# Designing a minibinder for a DUF427 protein

How do we fit a small protein against a surface where charged groups sit among aromatic rings and prolines? Covering a nonpolar patch releases water favorably, but covering a charge is costly unless a polar partner takes the water's place. Our target, a DUF427 domain-containing protein from Actinomycetes, presents just this mixture.

Here is the target: MKTRGHDIEVTAASDQVVVRVKDSVVAISSRPLVLTETGCPPRYYLPPDDVKMDLLRSSTTTSHCPFKGDAVYWSVDTGDDLAEDVVWSYPEPFERVEQIAGRLAFWAEKPGVTLEVNGQGA

And here is our starting minibinder, 67 residues long: GYISYHDGYDADDRLSLPTELIETVAEAIEALEAEPDVEVEYVDEDERGREFVSFRYRGFPAWFFIN

In silico complex, binder last:
Amino acid sequence: MKTRGHDIEVTAASDQVVVRVKDSVVAISSRPLVLTETGCPPRYYLPPDDVKMDLLRSSTTTSHCPFKGDAVYWSVDTGDDLAEDVVWSYPEPFERVEQIAGRLAFWAEKPGVTLEVNGQGA
Amino acid sequence: GYISYHDGYDADDRLSLPTELIETVAEAIEALEAEPDVEVEYVDEDERGREFVSFRYRGFPAWFFIN
Repeated sequence: MKTRGHDIEVTAASDQVVVRVKDSVVAISSRPLVLTETGCPPRYYLPPDDVKMDLLRSSTTTSHCPFKGDAVYWSVDTGDDLAEDVVWSYPEPFERVEQIAGRLAFWAEKPGVTLEVNGQGA
Repeated sequence: GYISYHDGYDADDRLSLPTELIETVAEAIEALEAEPDVEVEYVDEDERGREFVSFRYRGFPAWFFIN
């Protein structure tokens, strides 16, 4: 379903995405889904098998997007640091973006979080 | 009402509005238009009939739901 003034596209890619919190690698994936939205930077939705899930700590934070559904959040605990609410997922997304269900995306703009695509900062 | 922010927004960078006291679309638009860095876009309903005002805050999407 297309909504007025808000376009969303989800594209499978083979780019390598590496996510770090501080200097700790928390994800490496060569099979991201790239989600683009009107006026937003692209977001990379990674399979959970490519994420170090043992570093993730569940959060009570949620958010709602009228076009994607309800997101749930995690913090990343690297032992020395806790990066709060820097990971989200849509476990039951709306049909138009059902491909991202259960995949993890990262808040790349937060200080201490870095996301590289094929070795380039994103 | 309440405001729902796009995923990956900075929780410390929220509008300081008395959202619980704003109960109509007209009130929400008036409050939003008075804020710096806000661009009101359009009014719509979600699939459950909830009305919302779509806007941008510092370039990122957000939605003011009336209920």

Every structure and binding outcome here is a computational prediction, with no assay behind it. We make each mutant from the best design so far, the template, and judge it against that template.

## 1. S4->L/F52->L

We begin with S4->L/F52->L, and computed binding goes down sharply. In the binder's first strand, S4 hydrogen-bonds to the backbone of target H64, while F52, in the third, rests on target P66. Leucine offers neither a hydroxyl nor a flat ring, and the mutant cannot be placed reliably on the target. Either substitution could be responsible.

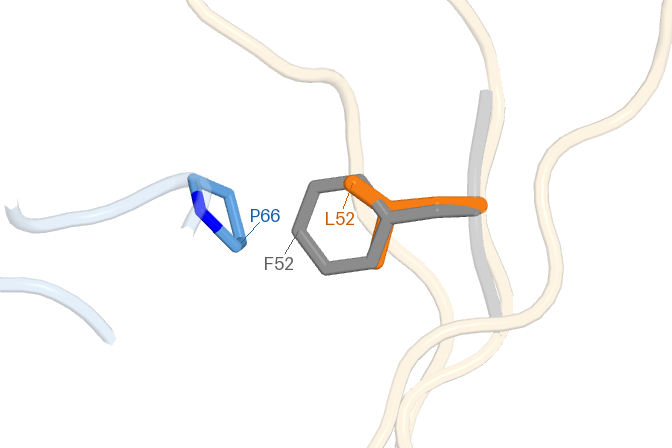
F52->L beside target P66, with the mutant laid onto the template's pose, the old side chain gray, the new one orange and the target blue. Here and below, any dashes link polar atoms that lie close in one sampled model; the description keeps to bonds found in a majority of the models.

## 2. D7->P

With D7->P, the binder is predicted to bind far more weakly. This loop aspartate forms a salt bridge with target K68, lies against target W88 and Y90, and hydrogen-bonds to that tyrosine. No dependable pose emerges with proline, plausibly because it removes the carboxylate and also constrains the loop.

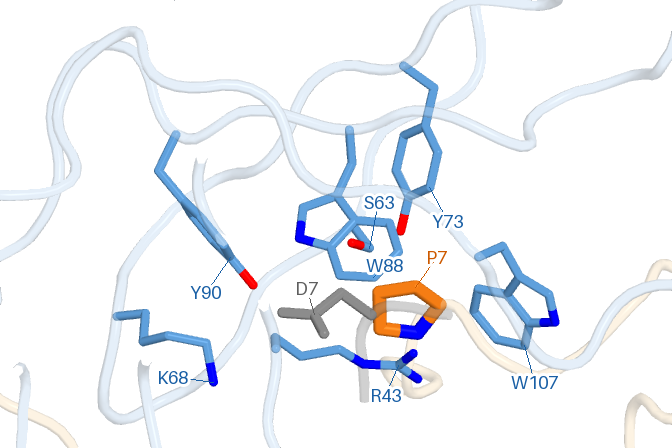
D7->P among target residues including K68, W88 and Y90.

## 3. H6->P/Y42->F

Now take H6->P/Y42->F: computed binding goes up by a large margin. The binder's loop histidine hydrogen-bonds to target E37 and K68 and leans on target C40, whereas proline only grazes that cysteine. In the second strand, Y42->F gives up a hydrogen bond to the backbone of target R4, but the ring stays against that residue and now meets target F67. Binder F52 also reaches target F67, binder P61 picks up target G39, and binder D10 loses its packing against target W107.

So we trade hydrogen bonds for packing. Better nonpolar burial or a stiffer loop may explain the gain, though we cannot separate the substitutions. Both enter the template.

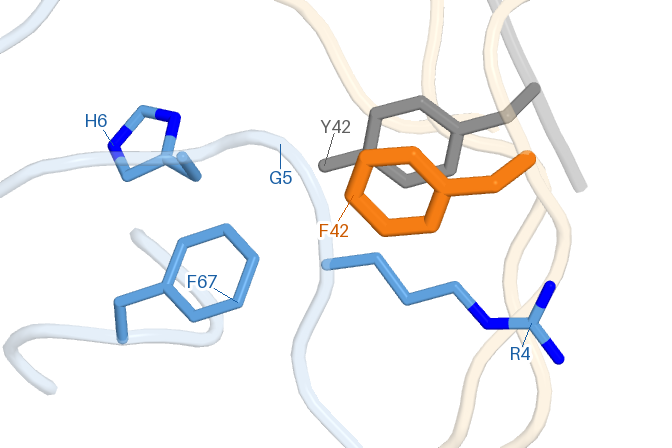
Y42->F with target R4, G5, H6 and F67.

## 4. Y5->D/P6->Y

The mutant Y5->D/P6->Y is predicted to bind much more weakly. Both loop residues make only glancing contact in the template, Y5 with target S63 and H64, and P6 with target C40, yet the mutant finds no convincing pose. Those contacts explain little; perhaps the loop's shape is what matters.

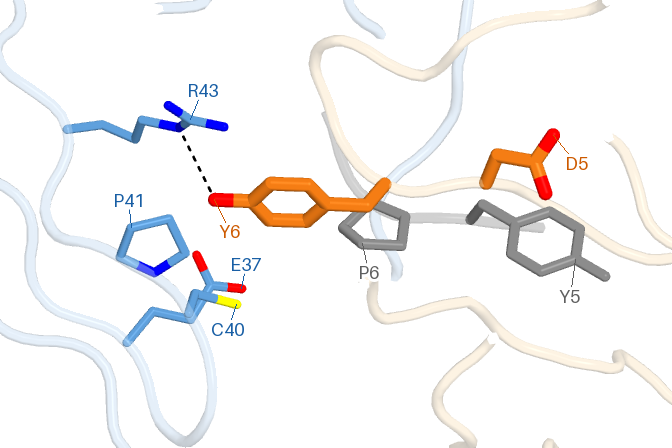
Y5->D/P6->Y with target E37, C40, P41 and R43.

## 5. D44->I/F65->R

For D44->I/F65->R, computed binding goes down. In the second strand, D44 touches target K2 and hydrogen-bonds to its backbone, while isoleucine settles on target H6. In the fourth strand, F65 covers target H64 and P66, but arginine holds no lasting contact, suggesting that a flexible, charged side chain suits this patch poorly.

The whole pose shifts. Among the changes, binder D7 gains a salt bridge to target R43, binder S4 and G8 lose hydrogen bonds to target H64 and Y73 respectively, and binder F42 leaves target F67. We keep the template.

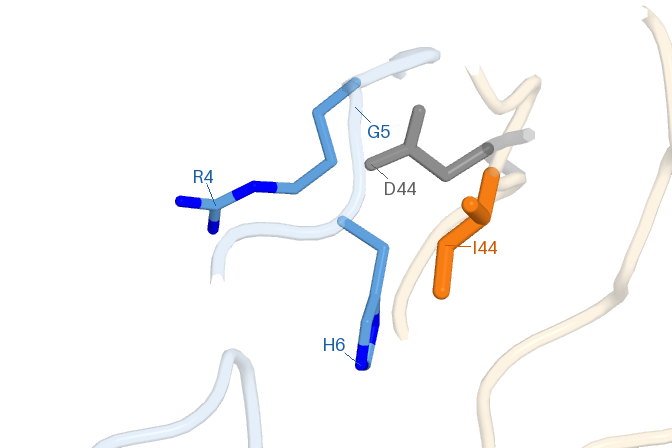
D44->I near target R4, G5 and H6, with the old binder laid onto the new pose.

## 6. Y5->V/R50->P

Next, Y5->V/R50->P sends computed binding steeply down. Binder Y5 only brushes target S63 and H64, while binder R50 hydrogen-bonds to that histidine. Proline cannot supply this bond and, lacking an amide hydrogen, may disturb the third strand. The mutant's placement is uncertain, and valine may share the blame.

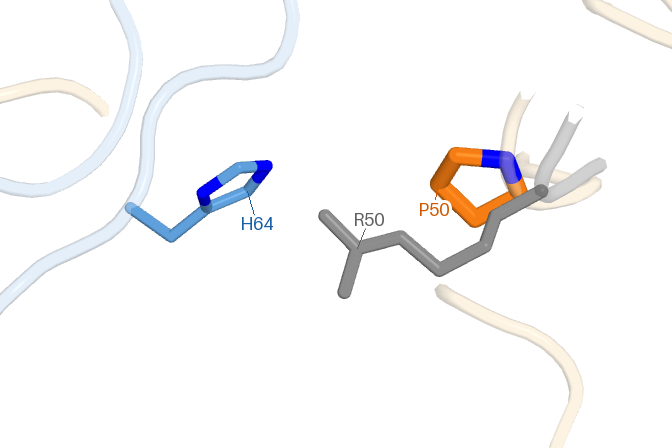
R50->P beside target H64, with the mutant laid onto the template's pose.

## 7. W63->L/F65->M

Make W63->L/F65->M, and the binder is predicted to bind far more weakly. These fourth-strand rings cover a continuous stretch: W63 lies on target C65, P66 and F67, and F65 on target H64 and P66. Their replacements yield no reliable complex. Both are still hydrophobic, so I infer that size or ring shape matters at one position at least.

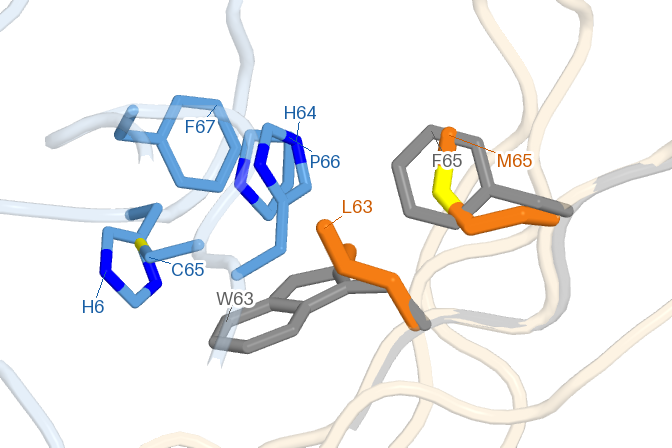
W63->L/F65->M with target H64, C65, P66 and F67, the mutant laid onto the template's pose.

## 8. D7->P/R56->F

Computed binding for D7->P/R56->F goes down. Proline lies against target Y73 and W88, without aspartate's salt bridge to target K68 or hydrogen bond to target Y90. In the third strand, F56 touches target T38 as arginine does, but cannot hydrogen-bond to its backbone. Binder G8 also loses its backbone hydrogen bond to target Y73. New contacts, including those from binder D46 and R50 to target H64, apparently do not compensate.

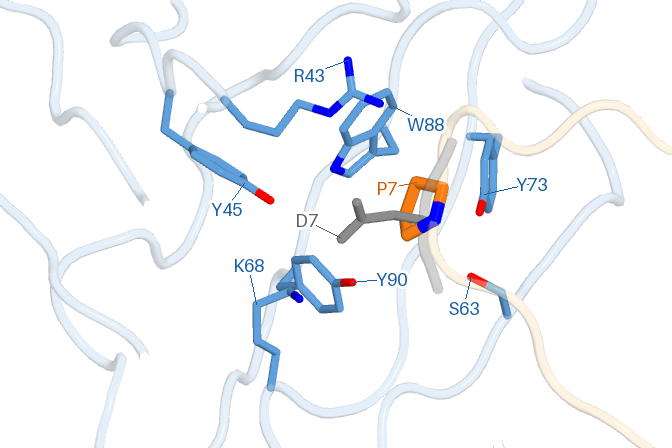
D7->P with target residues including K68, Y73, W88 and Y90.

## 9. D7->P

What about D7->P alone on this template? It is predicted to bind much more weakly. The polar links to target K68 and Y90 vanish again, along with binder G8's bond to target Y73, and binder F42 slips off target F67. The drop exceeds that of the previous mutant, hinting that R56->F softens the loss there.

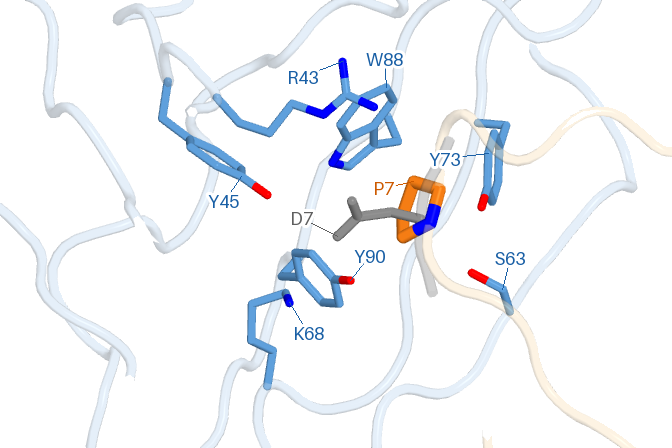
D7->P surrounded by target R43, Y45, S63, K68, Y73, W88 and Y90.

## 10. E41->Q/F65->W

The pair E41->Q/F65->W is predicted to bind more tightly. Binder position 41, in the second strand, has no persistent target contact either way. Tryptophan covers target H64 and P66 as phenylalanine does, and binder S4 now nestles against that histidine. The broader ring is an appealing explanation, but removing a negative charge could also contribute. We carry both substitutions forward.

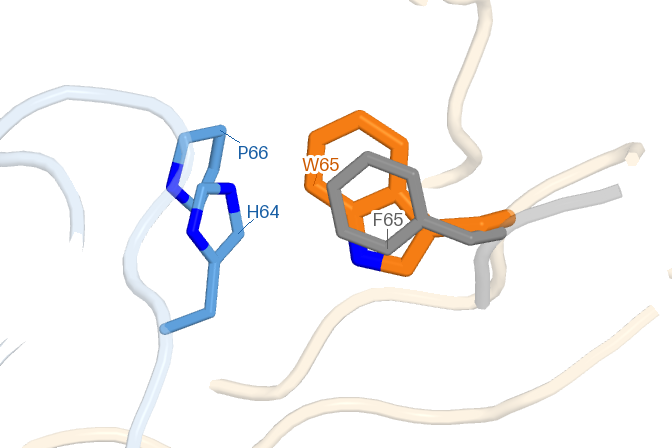
F65->W beside target H64 and P66.

## 11. D7->P

On the updated template, D7->P drives computed binding far down. Aspartate here sits near the like charge of target E37, so removing it might relieve some repulsion. Proline's contacts with target Y73 and W88, however, seem a poor exchange for the bonds to target K68 and Y90. Binder G8's hydrogen bond to target Y73 and binder S4's packing against target H64 disappear too.

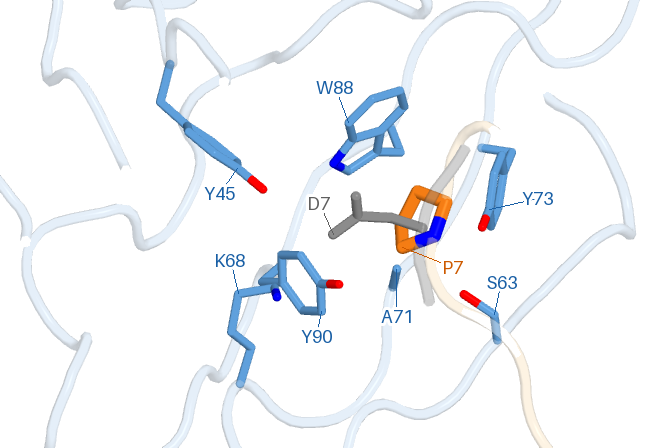
D7->P near target residues including K68, A71, Y73, W88 and Y90.

## 12. R56->F

With R56->F by itself, computed binding goes up. In this template, arginine merely skims target T38 and G39, whereas phenylalanine sits against the threonine. A rigid ring probably covers that small surface more effectively than a mobile, charged chain. Here we can credit a single substitution, and it joins the template.

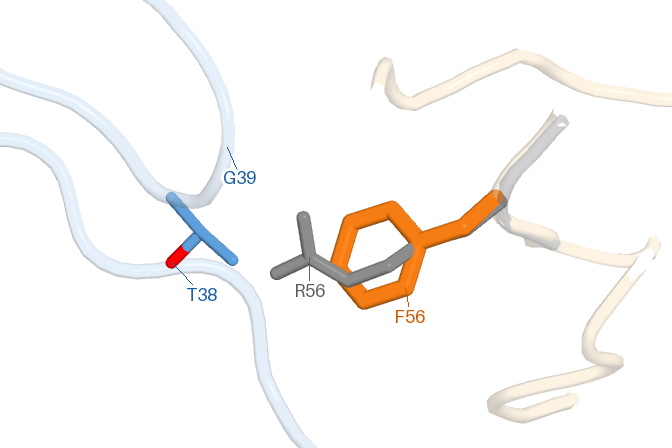
R56->F beside target T38 and G39.

## 13. V40->L/D46->M

The second-strand mutant V40->L/D46->M is predicted to bind far more weakly. Binder V40 has no stable target contact, binder D46 rests against target P66, and the mutant has no trustworthy pose. The contacts do not explain so large a loss, although either substitution might disturb the binder's own sheet.

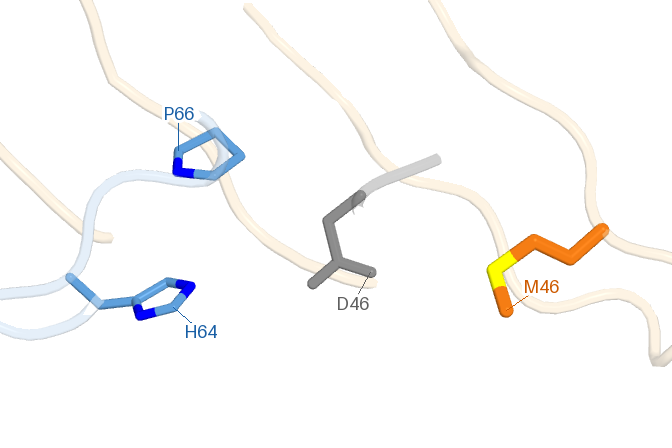
D46->M near target H64 and P66, with the mutant laid onto the template's pose.

## 14. D7->P/D10->P

When we introduce D7->P/D10->P, computed binding goes down a long way. In the binder's loop, P10 makes fuller contact with target W107 than aspartate does. But P7 forfeits the bonds to target K68 and Y90, and binder G8 loses its bond to target Y73, which probably outweighs the added packing.

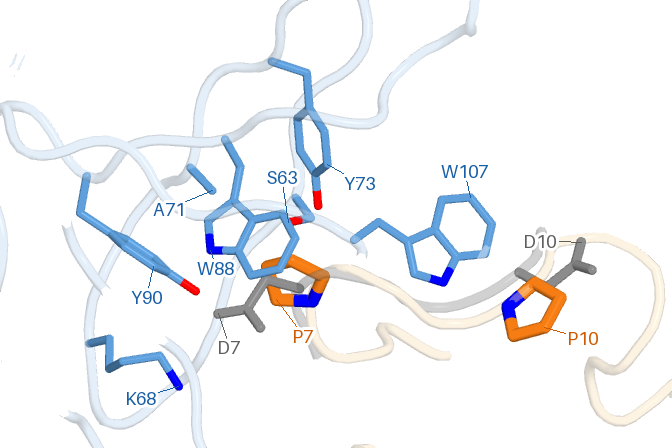
D7->P/D10->P with target residues including K68, Y73, W88, Y90 and W107.

## 15. D7->P

Applied alone to the same template, D7->P is again predicted to bind much more weakly. Proline touches target Y73 and W88, and the same polar bonds are missing. This substitution is therefore enough for a large loss without D10->P.

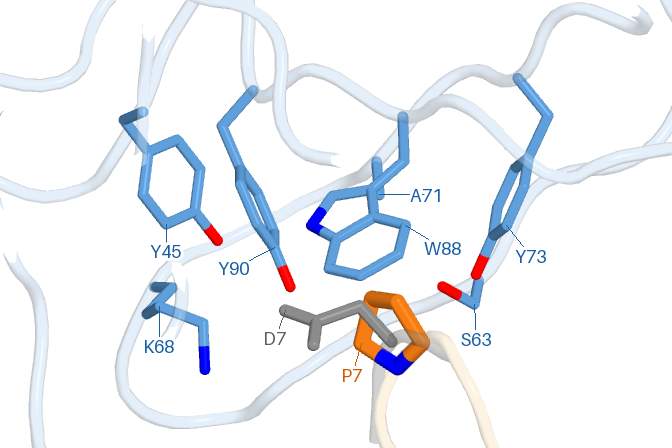
D7->P amid target Y45, S63, K68, A71, Y73, W88 and Y90.

## 16. F52->W/G59->Q

With F52->W/G59->Q, computed binding goes down sharply. Tryptophan retains phenylalanine's contacts with target P66 and F67, and binder loop position 59 still only grazes target G39. Binder E47 does lose contact with target F94, but that hardly explains the size of the drop. The larger ring may crowd its neighbors, or the loop may need glycine's flexibility.

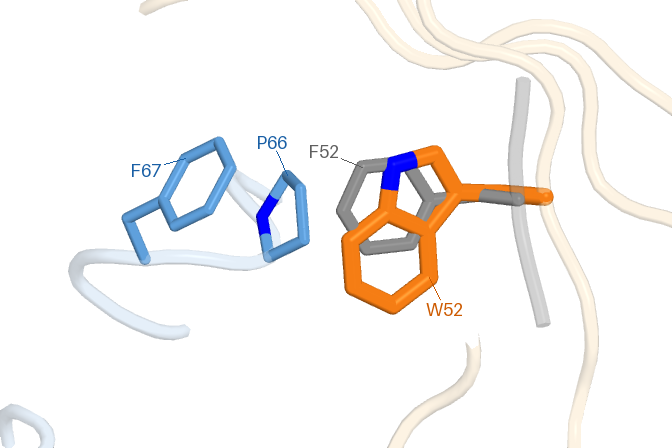
F52->W beside target P66 and F67.

## What this target wants

The best design is mutant 12, which carries H6->P/E41->Q/Y42->F/R56->F/F65->W. It is predicted to bind far more tightly than the starting design, with a confidently modelled interface.

Its sequence is: GYISYPDGYDADDRLSLPTELIETVAEAIEALEAEPDVEVQFVDEDERGREFVSFFYRGFPAWFWIN

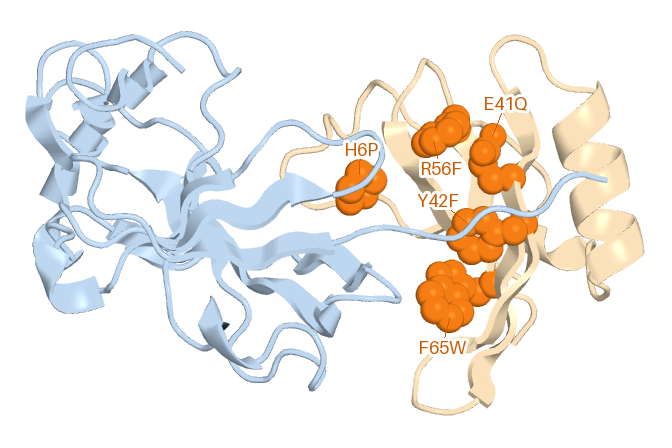
The whole final complex, with the target pale blue, the binder pale orange and side chains that differ from the start as orange spheres.

The predictions favor a polar anchor beside an aromatic sheet. The anchor is binder D7, paired with target K68 and Y90. Nearby, the backbone of binder G8 hydrogen-bonds to target Y73 and W107, binder S4 bonds to the backbone of target H64, and binder P6 rests on target C40.

On the sheet, they favor rings at binder F42, F52, W63 and W65, which together cover the target from H64 to F67. Binder F56 suits target T38, and binder P61 lies against target H6, G39 and C40.

Above all, the predictions argue against proline at binder position 7. More tentatively, since these substitutions come in pairs, they disfavor replacing the sheet's rings with aliphatic or charged side chains, enlarging binder F52, putting proline into a strand, or altering binder Y5. They favor adding nonpolar coverage while the polar anchor stays intact.